# Substitutions at the interface of a nanobody and an Xre-like antitoxin

The target is an antitoxin Xre-like helix-turn-helix domain-containing protein from Gammaproteobacteria.

Target sequence: MNASLQTVEFTRDQCVAGLRTALRILDKWNASGEQACRILRISRSTYTRGRQGDAQWSVSLDMDQMHRISFVLNIHAALRTIFDNPENVYGFPGMENANAFFNGRTPLDVMAQGDFISLYETFRRVDALRGAQW

Starting nanobody, numbered sequentially along the chain: QLQLQESGPGLVKPSETLSLTCTVSGGSINNVLYDWGWIRQPPGKGLEWIGHIDFLGYTEYNPSLENRVTISVDTSKNQFSLKLSSVTAADTAVYYCARRNVLTRTITHRGQGTLVTVSS

Here is the predicted structure of the unmutated complex.
């Protein structure tokens, strides 16, 4: 166990790398551009540029945007541990969910509401499927 | 430097409520990346998770203890607490408070621990 965890400011390279990875995940979840922008709280310009392979492009993201990216990445990571089948790993966010929190909505639609709490709570429900881990 | 310090009575009578407080310094308890938990180690045994509370106030408890455990947070004092009711000798242990990164599921910091003995 690490004796301390320090808050690390992200370099522009880390922001670009995190953003591109999150956008690839969202694309595999079949998020629309509008949904992806709402989930990550990014502009349409940043969305478009982040999907390009431009080696010269850099971006600075604020802490809220980097938290949102981190939660998207970790929702995906949790789904990979829960499901053996790629169709379920990538399909789960688009499936209507009867859990009381989702209430028949898809996790993707809930995350796309755009507030951080919806994204956070989606992570907690997905993470709970792995069971308690303390 | 983030620090966690347990406090509370070291001796509790059977059937009474064990009550501990964890004081957090060097960082805010109200943080989206972390939840705050209690673990214990009975003499000669391994670590046992008791429960944790997140920044929204939602709790999760070890199913074996859930009917006796309450974890709460006081953001104004930057503290969180444990109450374990109806204690028996089996509840004698070193109790630790801890901070966990919710994304990595790893404990980042743990207090020094405080021994609580349940005895007549």

All structures and effects on binding described here are computed, not measured.

## CDR3 and CDR1 against the target's helices and C-terminal loop

The first mutant changes binder Arg105 to Ser in CDR3. The arginine forms a salt bridge and a backbone hydrogen bond with target Asp127, and rests against target Arg130 despite their like charges. With serine, the modelled complex seems far more loosely bound than the start. No reliable pose emerges, plausibly because serine is too short and lacks the charge to hold Asp127. The starting sequence remains the working design.

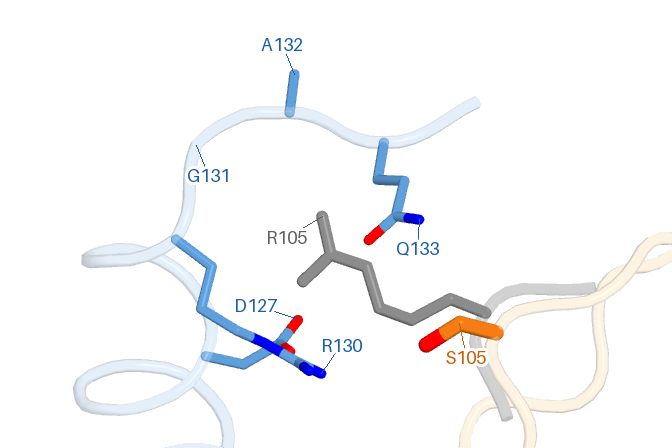
Binder Arg105 to Ser, overlaid on the earlier pose, with the old side chain gray, the new one orange and target residues, including Asp127 and Arg130, blue. Only one of the repeated predictions is pictured each time, with dashes for its possible hydrogen bonds; only those that persist from model to model count as bonds in the text.

The next mutant combines Gly37 to Glu in CDR1, where the glycine grazes target Trp134, with Arg105 to Ala, at the partner of target Asp127. Introduced together, they are predicted to impair binding severely. The binder cannot be placed with confidence. Loss of the salt bridge may be enough to explain this, but the two effects cannot be separated.

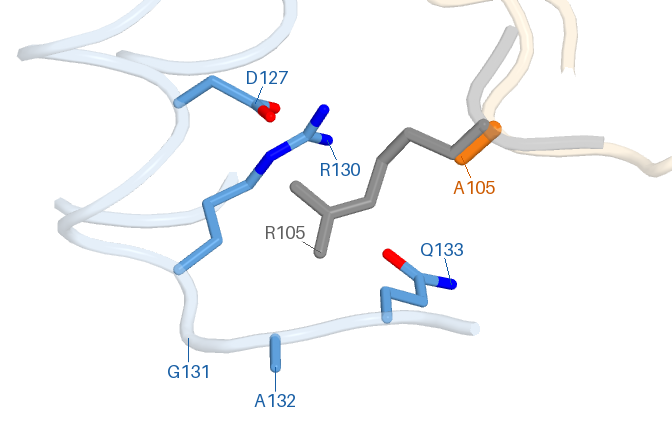
Binder Arg105 to Ala, overlaid on the earlier pose near target Asp127 and Arg130.

Arg100 to Phe replaces a CDR3 residue that lies against target Trp134, close to the like-charged target Arg124. This mutant is expected to bind much less tightly than the working design. Its pose is uncertain. Any relief of charge repulsion seems to be outweighed, perhaps because a rigid ring cannot follow the path of the flexible arginine.

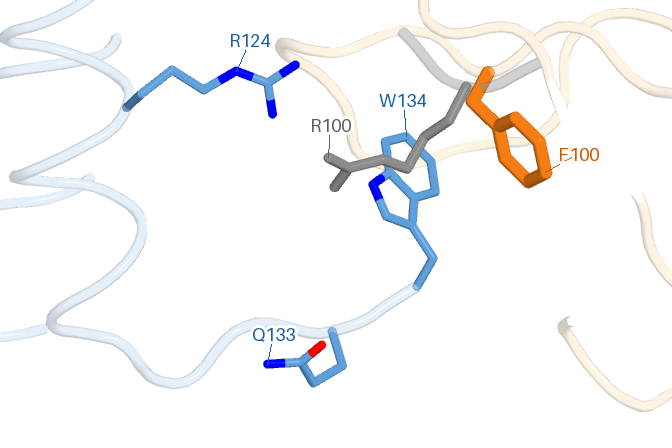
Binder Arg100 to Phe beside target Arg124, Gln133 and Trp134.

Val32 to Phe enlarges a CDR1 side chain that touches target His67 and Phe116. The computed verdict is a large gain, and this mutant becomes the working design. The ring keeps both contacts and adds target Phe71 and Tyr120, probably filling an aromatic patch that valine only partly covers. The pose also shifts: binder His52 and Glu60 meet target Ala132, binder Val102 reaches target Phe123, and binder Leu33 leaves target His67.

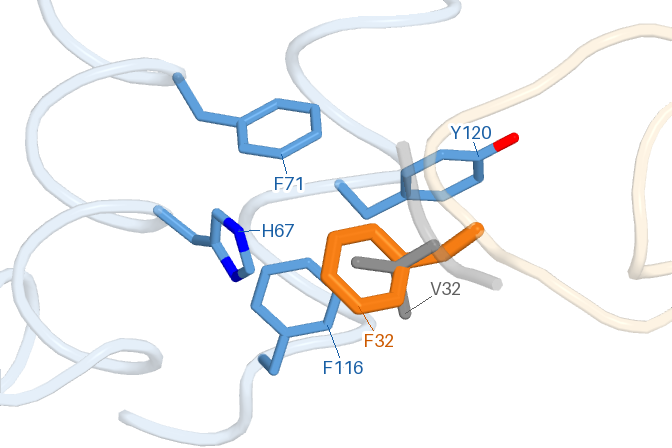
Binder Val32 to Phe among target His67, Phe71, Phe116 and Tyr120.

Arg105 to Glu reverses a charge in CDR3. In the working design, the arginine pairs with target Asp127, lies along target Arg130 and hydrogen-bonds to the backbone of target Gly131. The mutant's predicted grip is far looser than before, and no dependable pose is found. Glutamate would likely repel Asp127, and the similar results with serine and alanine suggest that the long, positive side chain matters.

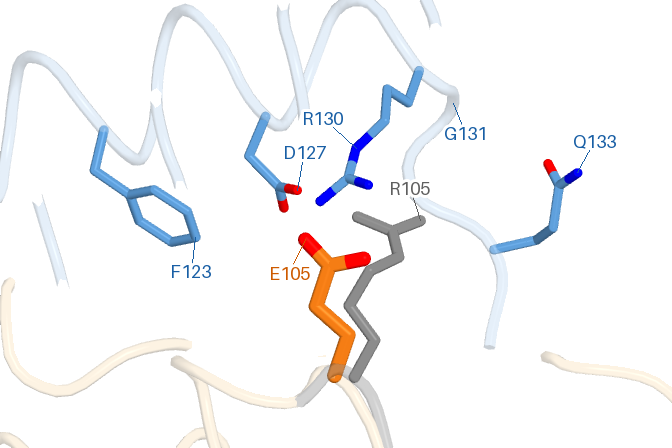
Binder Arg105 to Glu, overlaid on the earlier pose near target Asp127, Arg130 and Gly131.

## Around target Ala132 and Trp134

Gly37 to Trp puts a large ring where the binder only brushes target Trp134. Predicted binding suffers greatly. The new ring does contact Trp134, and binder Arg105 gains a hydrogen bond to target Gln133. However, binder His52 loses its hydrogen bond to Trp134 and its contact with target Ala132, while framework Trp49 parts from target Gln133. The added bulk probably takes space that the target's tryptophan needs.

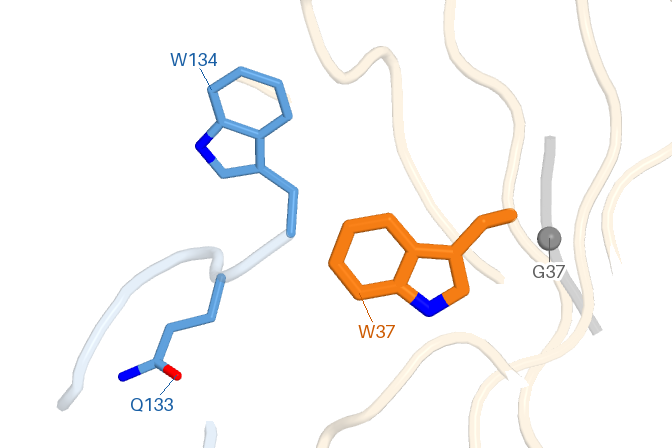
Binder Gly37 to Trp beside target Gln133 and Trp134.

Glu60 to Ile alters a CDR2 residue that touches target Ala132. With isoleucine, the modelled complex seems about as tightly bound, and the working design keeps glutamate. The Ala132 contact persists, which suggests that it does not depend on charge.

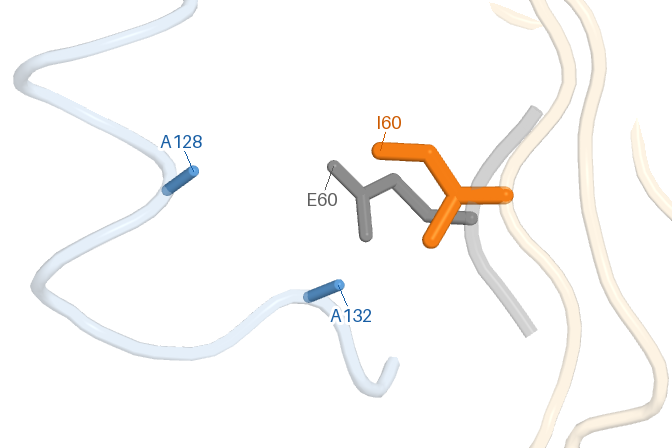
Binder Glu60 to Ile near target Ala128 and Ala132.

Ala98 to Met lengthens a small CDR3 side chain that sits against target Trp134. In this binder, the substitution is predicted to impair binding heavily. Methionine still touches the tryptophan, but binder His52 loses its packing and hydrogen bond there, along with its contact with target Ala132. As with tryptophan at binder position 37, crowding is the likely cause.

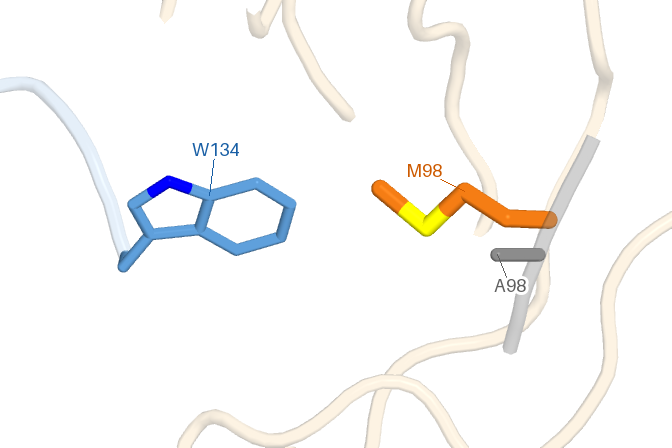
Binder Ala98 to Met next to target Trp134.

Arg100 to Ile places a branched hydrophobic residue where the arginine contacts target Trp134 near target Arg124. The mutant is computed to bind far less tightly than the working design, and its placement is unreliable. Together with the phenylalanine result, this suggests that hydrophobicity alone cannot replace the arginine's reach or polar tip.

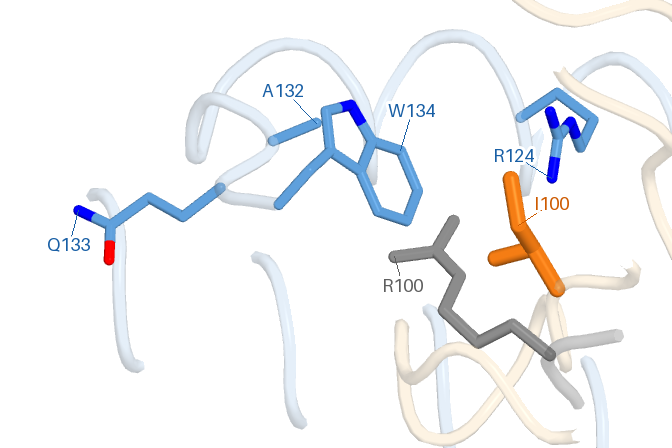
Binder Arg100 to Ile with target Arg124, Ala132, Gln133 and Trp134.

## The helical face around target Phe123 and Arg124

One mutant pairs Tyr58 to Glu in CDR2 with Val102 to Ile in CDR3. The tyrosine leans on target Arg125, and the valine on target Phe123 and Arg124. The predicted result is a gain, and both substitutions enter the working design.

Binder Glu58 forms a salt bridge with target Arg125, although it lies near the like-charged target Glu121. Binder Ile102 keeps the valine's contacts and adds target Phe71 and Tyr120. Meanwhile, binder Phe55 and Leu56 lose touch with target Ile117 and Glu121, respectively. The charge pair, the fuller hydrophobic packing or both could account for the gain.

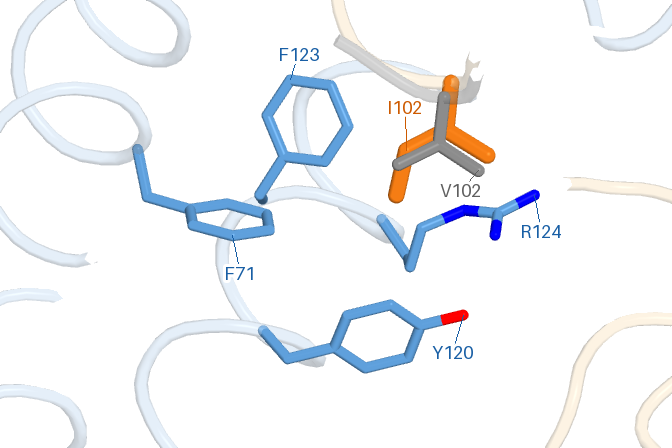
Binder Val102 to Ile among target Phe71, Tyr120, Phe123 and Arg124.

Asp35 to Glu extends by one carbon the CDR1 acid that forms a salt bridge with target Arg124. The modelled grip is looser than before. The bridge survives, the glutamate gains packing and a hydrogen bond with target Trp134, and binder Arg100 is no longer close to Arg124. These changes look favorable, so the contacts do not explain the loss.

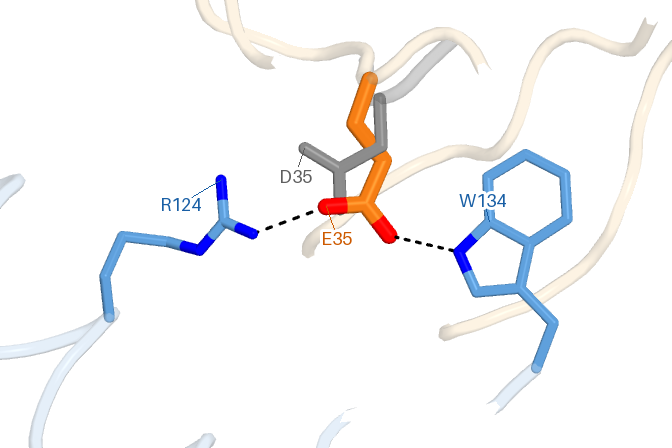
Binder Asp35 to Glu with target Arg124 and Trp134.

Leu103 to Ser replaces a CDR3 side chain that nestles against target Phe71, Asn74 and Phe123. Computed binding suffers badly, and the binder has no well-defined pose. A small polar residue probably leaves this largely aromatic surface uncovered.

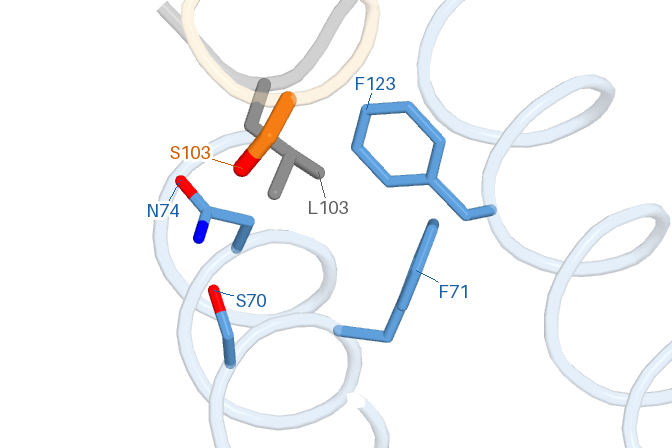
Binder Leu103 to Ser, overlaid on the earlier pose by target Ser70, Phe71, Asn74 and Phe123.

Asp35 to Thr in CDR1 comes together with Asp54 to Glu in CDR2. The first aspartate pairs with target Arg124, and the second hydrogen-bonds to target Tyr120. With both substitutions, the predicted complex seems much more loosely bound.

Binder Thr35 loses the salt bridge and only skims target Trp134. Binder Glu54 packs and pairs with Arg124, but gives up the Tyr120 bond and approaches the negative target Glu121. Binder Phe55 also leaves Tyr120, and binder Ile102 leaves Arg124. The placement of the acids appears to matter, although neither substitution can be blamed alone.

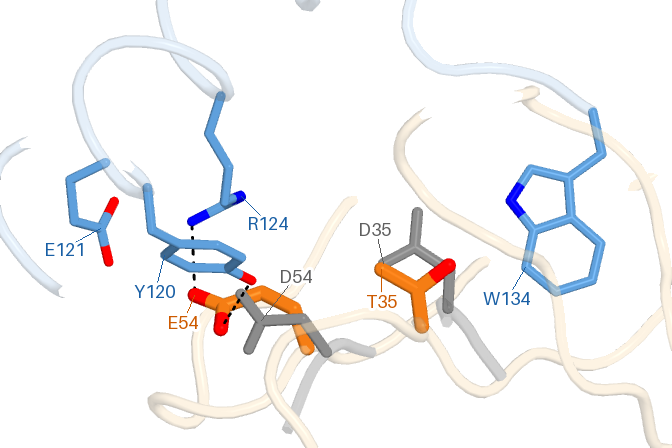
Binder Asp54 to Glu and Asp35 to Thr with target Tyr120, Glu121, Arg124 and Trp134.

## CDR3 from target Phe71 to Trp134

Ile107 to Glu puts a charge where CDR3 makes a hydrophobic contact with target Trp134. The substitution is expected to weaken binding sharply. The glutamate finds no stable partner on the target. Binder Asp35 gains contact with Trp134 and binder Arg100 hydrogen-bonds to the backbone of target Gln133, but binder Trp49 and Glu60 separate from target Gln133 and Ala132, respectively. The target's indole ring seems to need a nonpolar neighbor here.

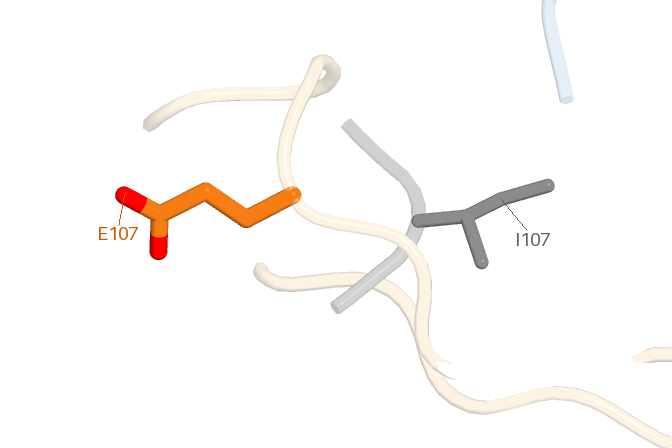
Binder Ile107 to Glu, with the earlier binder overlaid on the new pose.

Leu103 to Phe brings a ring to the position facing target Phe71, Asn74 and Phe123. The mutant is predicted to bind more tightly than the working design and replaces it. Phenylalanine keeps those contacts and adds target Ser70. Binder Phe32 regains contact with target Tyr120, while binder Ile102 loses target Arg124. Given the opposite result with serine, this site likely rewards a large hydrophobic side chain.

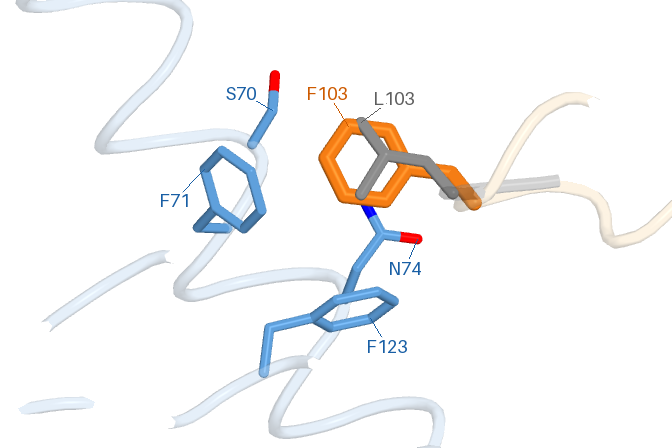
Binder Leu103 to Phe among target Ser70, Phe71, Asn74 and Phe123.

Arg100 to Met substitutes a flexible, neutral chain for the arginine that rests on target Trp134 near target Arg124. The computed verdict is a large loss. Methionine makes no lasting target contact, and the pose shifts. Binder His52 loses its hydrogen bond to Trp134, and binder Phe32 and Trp49 leave target Tyr120 and Ala132, respectively. Since phenylalanine and isoleucine also fare poorly, the arginine may help organize this region in a way that nonpolar residues cannot.

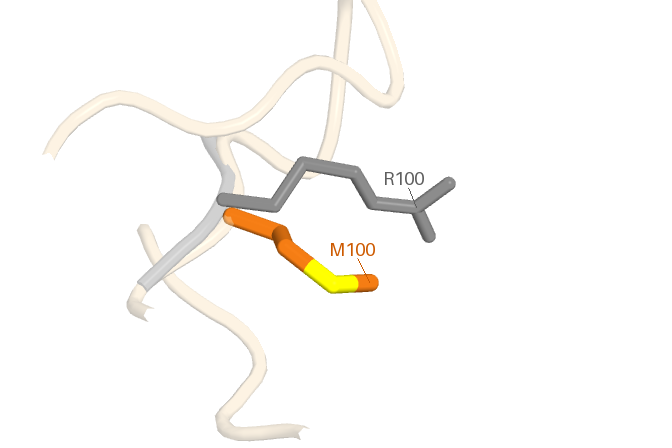
Binder Arg100 to Met, with the earlier binder overlaid on the new pose.

## The interface as a whole

The best design carries Val32 to Phe, Tyr58 to Glu, Val102 to Ile and Leu103 to Phe. Its interface is modelled with confidence, and it is predicted to bind far more tightly than the start.

Final sequence: QLQLQESGPGLVKPSETLSLTCTVSGGSINNFLYDWGWIRQPPGKGLEWIGHIDFLGETEYNPSLENRVTISVDTSKNQFSLKLSSVTAADTAVYYCARRNIFTRTITHRGQGTLVTVSS

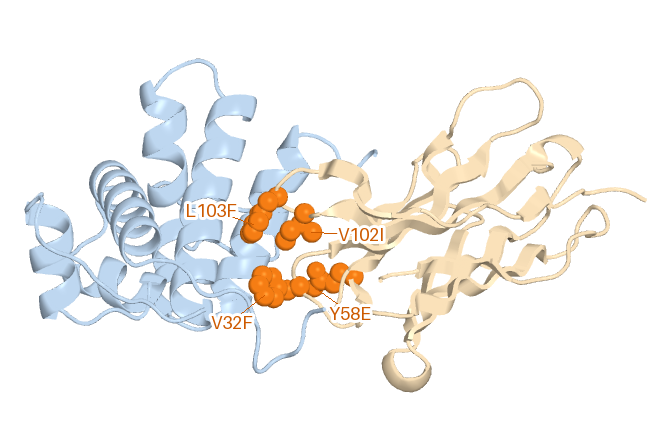
The final complex, with the target pale blue, the binder pale orange and the side chains that differ from the start shown as orange spheres.

On the target's helices, the predictions favor broad hydrophobic coverage of Phe71, Phe116, Tyr120 and Phe123, with phenylalanine at binder positions 32 and 103. Binder Ile102 on that patch and Glu58 opposite target Arg125 are favored as a pair. The preferred polar contacts come from binder Arg105 facing target Asp127, and from the short binder acids Asp35 and Asp54 beside target Arg124 and Tyr120.

Around target Trp134, the predictions favor a pocket lined by binder Trp49, His52, Arg100 and Ile107, with small residues at positions 37 and 98 and the His52 hydrogen bond intact. Binder position 60 accepts either glutamate or isoleucine. The changes to avoid are bulk at 37 or 98, a longer acid at 35, a small polar residue at 103, a negative charge at 107, and loss of the arginine at 100 or 105, even though each sits near a positive charge on the target.